# Nanobody variants against a Micromonospora cysteine dioxygenase family protein

Target, a cysteine dioxygenase family protein from Micromonospora (possibly a single domain): MISDLTPAMSRLISTIDESIAGRAASTDGAAADVANVLGSFLPHGGLLTAAQSAPDPQRYRQHLIYGDPGGAFSIASLVWLPGQSTPIHDHVCWCVVGVLKGWEHETRFITDANGANPVPVSNSINTEGSTSVASPPVDVHQVANRSGDTAISLHIYGCDLQALKTSIRRVYDPPRGHA

Starting nanobody, numbered sequentially along the chain: QVQLQESGGGLVMTGGSLRLSCAVSGRISAINSAAWFRQAPGKEREFVSGMDLYDGRTYSADSVKDRFTISRDKTKNTVYLQMNSLKPEDTAVYYCAAKFYEGGSFGTKAEGYDYWGQGTQVTVSS

Co-folded model of the target and the binder:
């Protein structure tokens, strides 16, 4: 499944293909190379159509943009209105995130052996133009838009989202409240 | 994959109540929403009620919102539809459906759901 591609997105796709050619896309090295490529495109804009930037008032919105025919990677945009967040979750494959608009609050977690009681271990603010990588098995996180404006990021996954339907491996219950 | 199994259908008189159950198994940790749809003979499948499984928000079609309630038992991985004040026009096959997390709105369109049960017949006699 393919959306309309902007010229900039087509160039990004070609550059990703070139940077990972001839190696296993599942490796951490591939994720790092993709993050570098994505970072070089973020300042120039023009990556998304209006449809790929459209929010949903009820929860954050994912738009699948591209799936590599060989299943090596997929690209989606994610759009958060103020106050929207992902669940606490981890992934079936590596994910590279690049922020196109606004900023995103990211919390990283560790879990116990059973996945109960995720414990936050870091917080970051991912600003426009920044990139980050989340790779199994140390990739439990939650992303939220805690600003007053829309946030938009690109997510590049080292897997075939058309086949998998979601990059999410598991959704975790929130931490117990502090009393 | 996800497997869905409905139960609880049957014959009931106008004004009566039924509770449908949908047992969910398989790759349940990545499912973001569950919903009930129904299909009467000769009609298109229509949305009845849905639930966001992460935060518990629910939504129902206007035609049933005062009479039907969706709920779930997380420990049993089961979603329910409590149907009260049943009318002959509620007669249909009721289907449970589920979708993976992908972000986005409550899905009222059948094509937005990845997995479906076999359906359970509800017949409301006058």

All structures here are computed, and every effect on binding is a prediction rather than a measurement.

## D52N/G104L

D52N/G104L decreases predicted affinity. In the starting nanobody, CDR2 residue D52 forms a salt bridge with target R59, and CDR3 residue G104 makes a backbone hydrogen bond with target Y60. The variant cannot be placed reliably, so its contacts are unknown. Either the lost charge or the added bulk could be responsible. The starting sequence remains the working design.

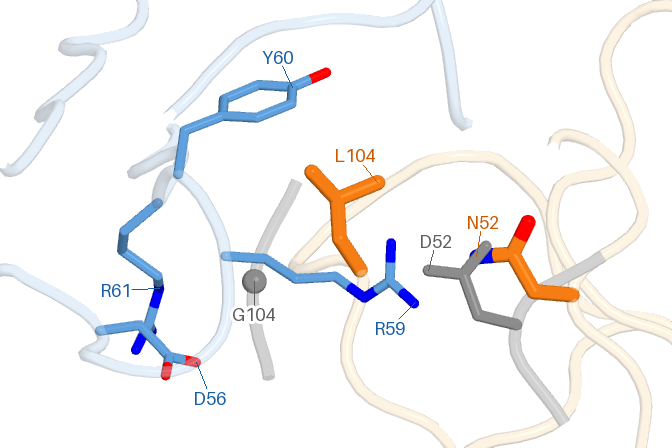
D52N/G104L near target D56, R59, Y60 and R61, with old side chains in gray, new ones in orange and target residues in blue. Each close-up shows one of several predicted models, with close polar atoms joined by dashes; some don't hold up in repeat predictions, and the text doesn't count them.

## Y101W

Y101W leaves predicted affinity about the same. Y101, in CDR3, rests against a nonpolar patch formed by target P87, I168 and V171. Tryptophan keeps these contacts and also reaches target R59, without evident benefit. The working design retains tyrosine.

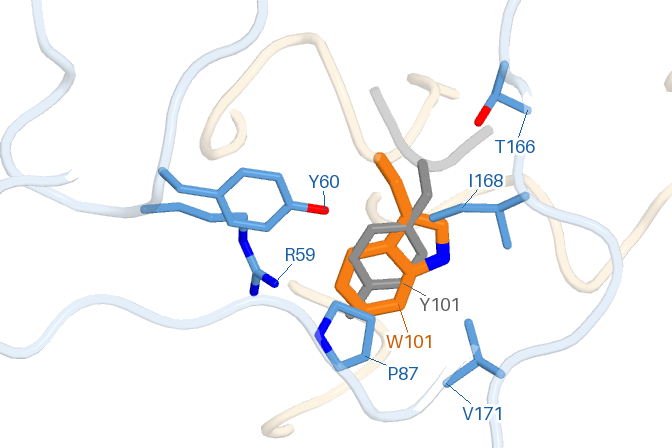
Y101W with target R59, Y60, P87, T166, I168 and V171.

## N32E/F100L

The calculation favors N32E/F100L. In CDR1, N32 only grazes target R59, whereas glutamate lies against it and forms a salt bridge. In CDR3, F100 contacts target K165 and T166, and leucine keeps only T166. Elsewhere, binder Y54 gains contact with target P174, and the backbone of binder S105 loses a hydrogen bond to target D56. Charge pairing is a plausible contributor, but the two effects are not separated. Both swaps enter the working design.

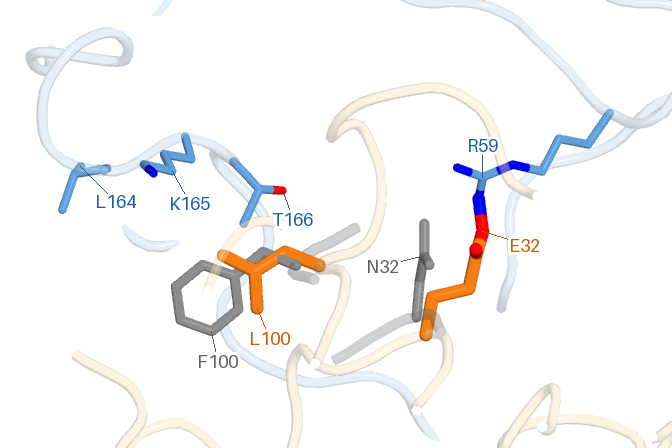
N32E/F100L with target R59, L164, K165 and T166.

## E32D/D114W

Predicted affinity decreases with E32D/D114W. The shorter aspartate preserves the salt bridge to target R59 but loses glutamate's packing against it. In CDR3, tryptophan lies against target K165, which D114 scarcely reaches. Either swap could account for the decline, and neither is kept.

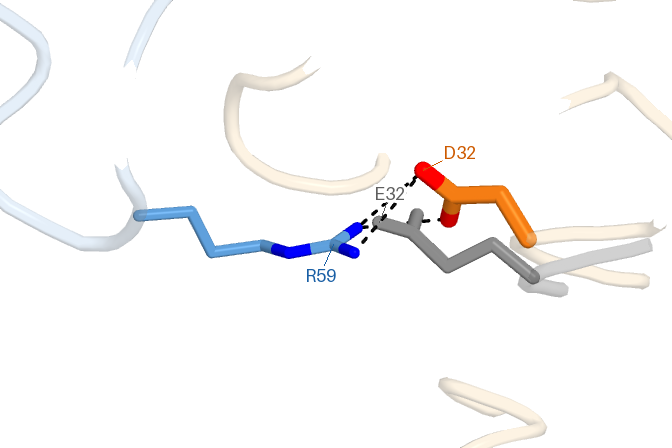
E32D beside target R59.

## E32Q

E32Q makes little difference to the calculation. Glutamine is about as long as glutamate but uncharged, and it gives up the salt bridge and most contact with target R59. Binder S105 gains a hydrogen bond to target Q58, while binder Y54 loses target P174. The salt bridge thus appears dispensable, weakening the case that charge explains the N32E/F100L gain. E32 stays.

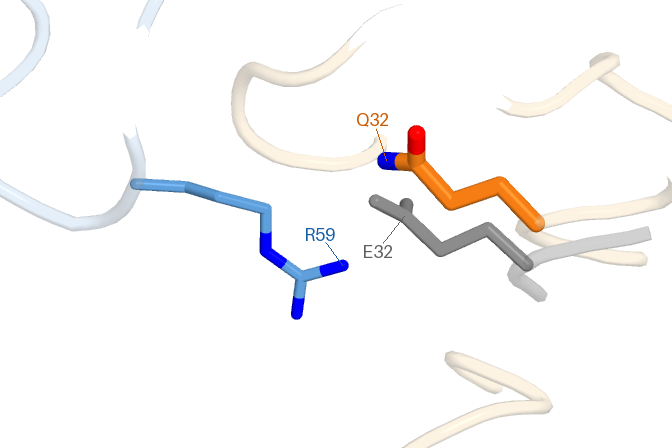
E32Q beside target R59.

## S105G/F106P

With S105G/F106P, predicted affinity is essentially unchanged. S105 has only marginal contact with the target, as does its replacement. F106 leans on target R59, whereas proline merely brushes target Q58. This stretch of CDR3 seems to contribute little through its side chains. The pair is not adopted.

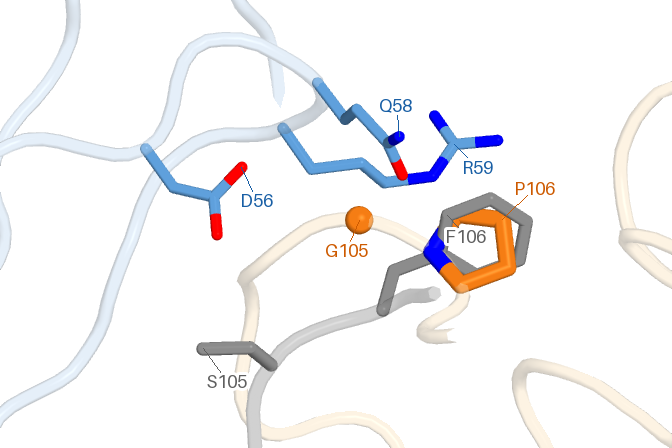
S105G/F106P near target D56, Q58 and R59, with the old binder superimposed on the new pose.

## S29G

S29G increases predicted affinity. S29, in CDR1, hydrogen-bonds to the backbone of target R169, contacts target R170 and pairs backbone to backbone with target V171. Glycine retains only the V171 bond. Meanwhile, binder E102 gains hydrogen bonds to target Y60 and T166, and binder Y54 loses target P87. Glycine's flexibility may let the loops settle more favorably against the target. G29 joins the working design.

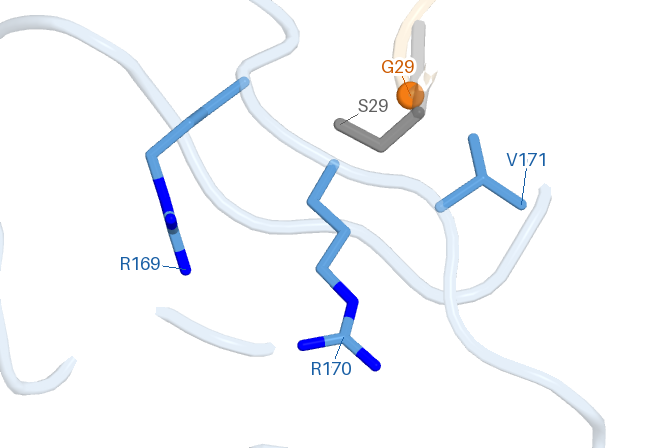
S29G along target R169, R170 and V171.

## Y101W with G29, E32 and L100

In this background, Y101W is favored by the calculation. Tryptophan preserves tyrosine's contacts with target P87, I168 and V171 and its backbone hydrogen bond to target T166, while extending to target R59 and Y60. Binder Y54 trades target P174 for P87, and binder D55 gains a salt bridge with target R59. Since the same swap was neutral earlier, the larger ring's value probably depends on how the surrounding loops sit. W101 is carried forward.

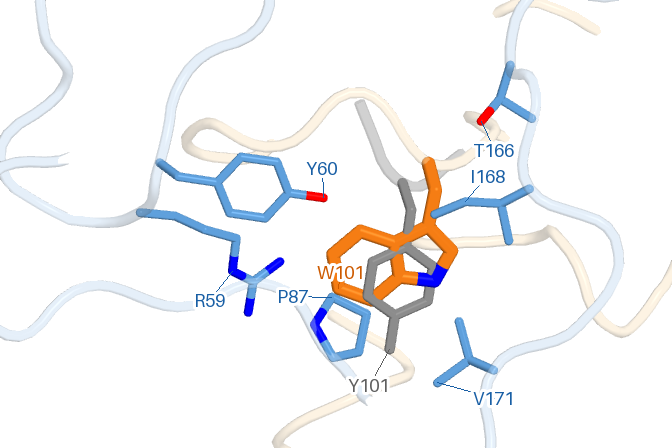
Y101W among target R59, Y60, P87, T166, I168 and V171.

## L100Q

Predicted affinity decreases sharply with L100Q. Leucine now lies against target K165 and T166, and so does glutamine, so the contacts alone do not explain the drop. A polar amide may be poorly suited to covering the hydrocarbon parts of these residues, or to supporting CDR3. L100 is retained.

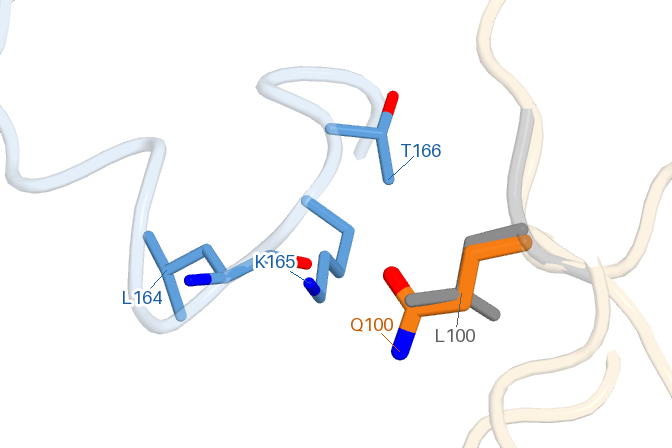
L100Q with target L164, K165 and T166.

## I28V

I28V is neutral in the calculation. Neither isoleucine nor the smaller valine makes a persistent target contact from this CDR1 position, consistent with the lack of effect. The working design keeps I28.

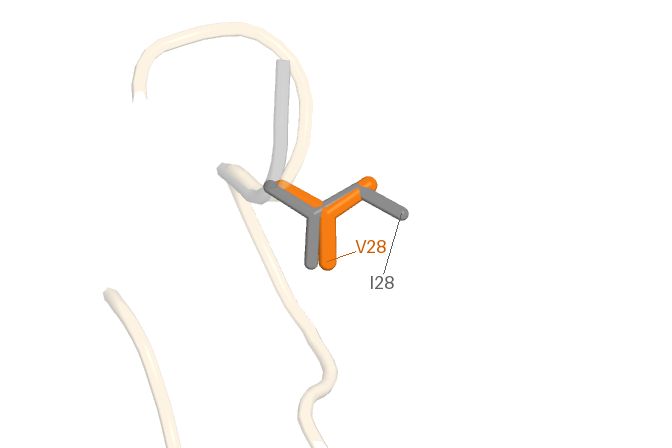
I28V, with no target residue near enough to show.

## D114W

On its own, D114W is disfavored by the calculation. Both aspartate and tryptophan contact target K165. No salt bridge is seen, but aspartate may suit the positive surroundings better than a bulky, neutral ring does. This swap could therefore explain some or all of the E32D/D114W decline. D114 stays.

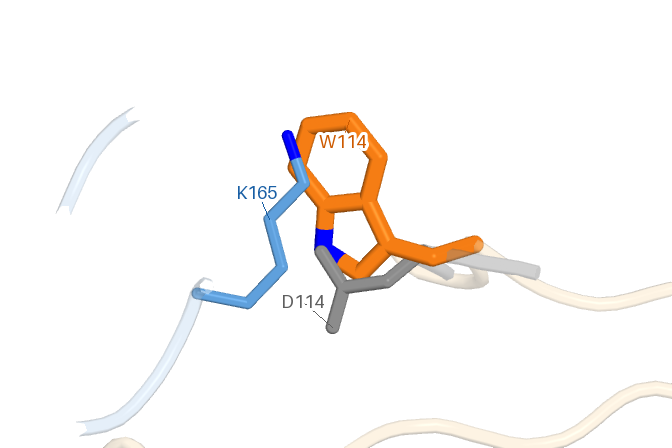
D114W beside target K165.

## D55F

Predicted affinity holds roughly steady with D55F. In CDR2, D55 forms a salt bridge with target R59, whereas phenylalanine finds no lasting partner. Binder F106 gains contact with that arginine as binder W101 loses it. With other acidic binder residues nearby, this bridge may be redundant. The swap is set aside.

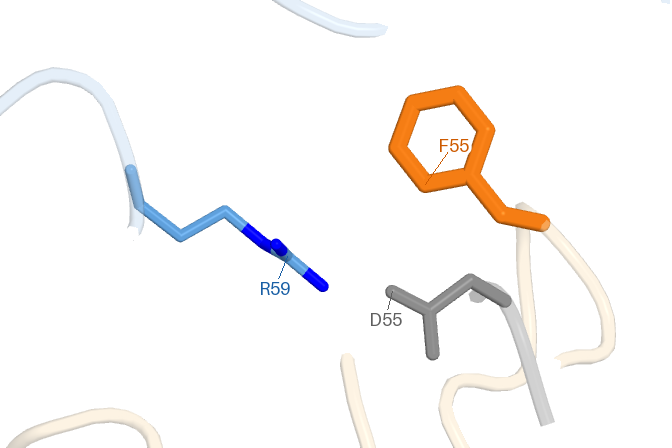
D55F near target R59.

## G29I

G29I brings a large decrease in predicted affinity. Isoleucine keeps the backbone bond to target V171 and adds contacts with target R169 and R170, so extra contact is not necessarily useful. Its branching next to the backbone may restrict a loop shape that glycine adopts easily. The working design keeps G29.

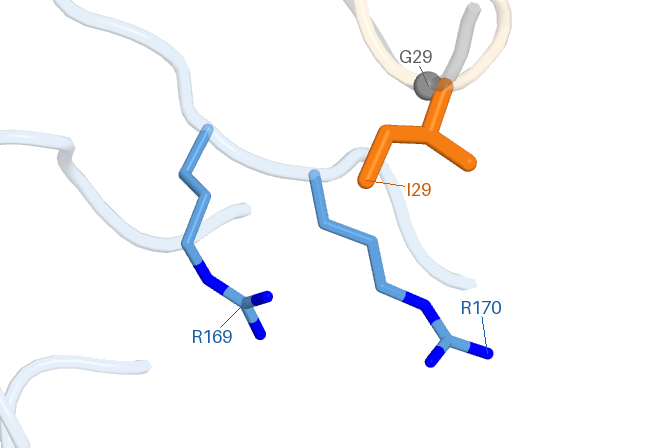
G29I against target R169 and R170.

## E102H

The calculation is indifferent to E102H. Both residues make a backbone hydrogen bond from CDR3 to target Q62, which requires no particular side chain. Binder D114 loses contact with target K165. The negative charge at binder position 102 appears unnecessary, though E102 is kept.

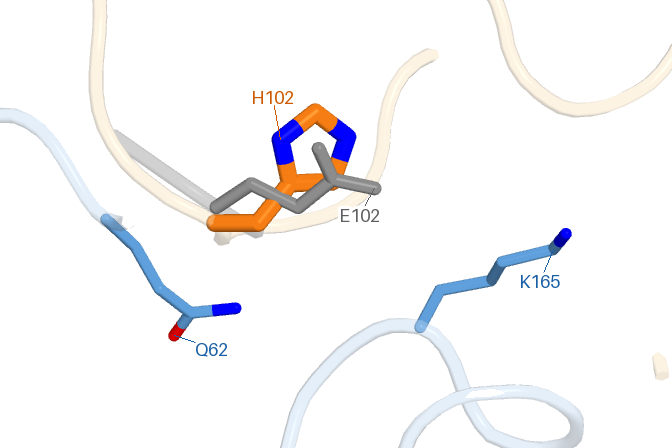
E102H near target Q62 and K165.

## D52K

D52K decreases predicted affinity. Lysine gives up the salt bridge with target R59 and makes no stable contact of its own. That arginine also loses binder D55 and W101, gains a hydrogen bond to the backbone of binder G104, and now lies near positively charged binder K99 instead of R57. Together with D52N/G104L, this suggests that the acid helps position the target arginine. D52 is retained.

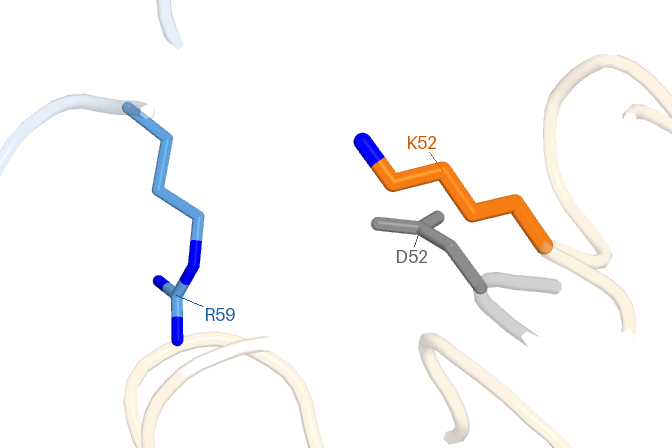
D52K near target R59.

## G103A

Predicted affinity increases with G103A. In CDR3, glycine only skims target R59 and Y60, whereas alanine sits against target K165. Binder D55 and W101 both lose contact with target R59. The methyl group may help by covering the lysine's hydrocarbon chain or by stiffening the loop. A103 enters the working design.

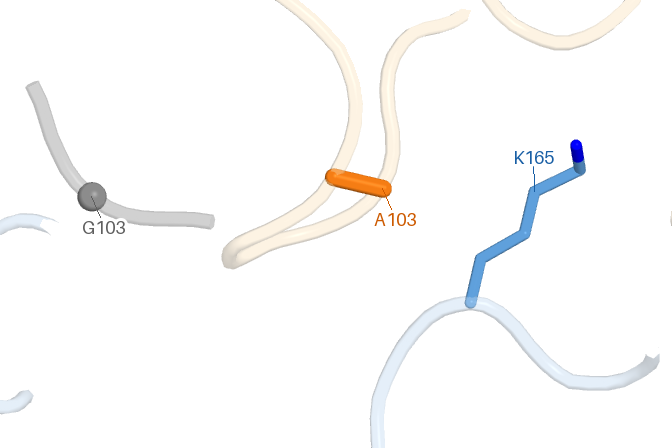
G103A beside target K165, with the old binder overlaid on the new pose.

## F106Y

F106Y has no appreciable effect on predicted affinity. Tyrosine settles against target Q58 and R59, which phenylalanine now touches only lightly, and binder Y54 regains target P174. As with S105G/F106P, altered packing here seems to matter little. F106 stays.

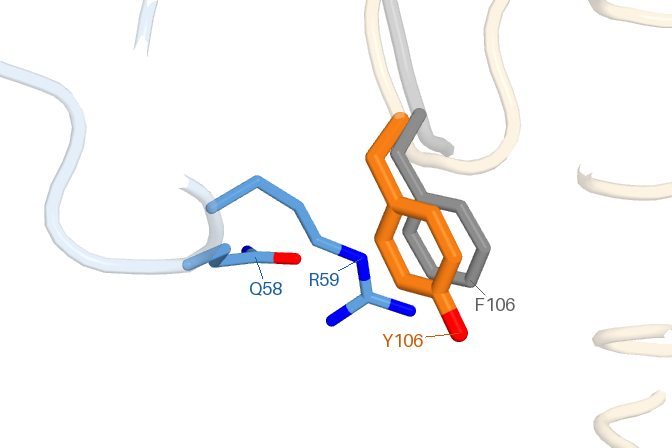
F106Y with target Q58 and R59.

## G29M/Y115W

G29M/Y115W is neither favored nor disfavored by the calculation. Methionine keeps the backbone bond to target V171 and adds contact with target R170. In CDR3, Y115 grazes target K165, while tryptophan has no steady contact. Binder Y54 and W101 gain target P174 and R59, respectively, and binder D114 loses target K165. The contrast with G29I suggests that branching matters more than size at position 29, although Y115W could mask a cost. Neither swap is kept.

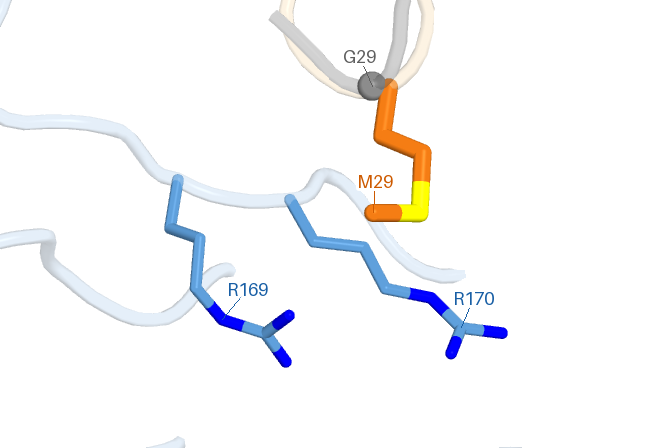
G29M beside target R169 and R170.

## Final design and target preferences

The best design overall carries S29G/N32E/F100L/Y101W/G103A. Its predicted affinity is far higher than that of the start, and its interface is modeled with confidence.

Final sequence: QVQLQESGGGLVMTGGSLRLSCAVSGRIGAIESAAWFRQAPGKEREFVSGMDLYDGRTYSADSVKDRFTISRDKTKNTVYLQMNSLKPEDTAVYYCAAKLWEAGSFGTKAEGYDYWGQGTQVTVSS

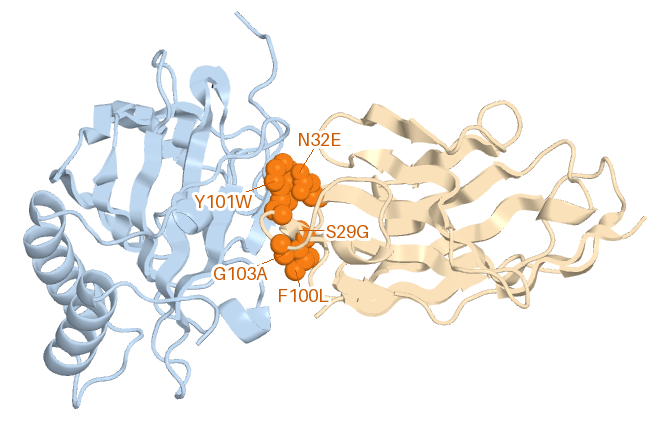
The final complex, with the target in pale blue, the binder in pale orange and side chains that differ from the start as orange spheres.

The predictions favor a large aromatic residue at binder position 101, covering target Y60, P87, I168 and V171, with binder Y54 and A30 sharing this surface. Tryptophan outperforms tyrosine only in the later background. Beside target K165 and T166, they favor a nonpolar side chain at binder position 100, alanine over glycine at 103, and aspartate over tryptophan at 114.

The target backbone supplies further anchors: binder R27 hydrogen-bonds to L164, T166 and I168, and binder position 29 pairs with V171. Glycine is preferred to serine at 29, and methionine may be tolerated. Binder K74 forms a salt bridge with target D173, although neither K74 nor R27 was varied.

At target R59, the predictions favor keeping an acid at binder position 52, while the charges at 32 and 55 appear individually dispensable. Binder positions 28, 102, 105 and 106 tolerate the swaps tried. The calculation most strongly disfavors isoleucine at binder position 29 and glutamine at 100, followed by lysine at 52, tryptophan at 114 and the D52N/G104L pair.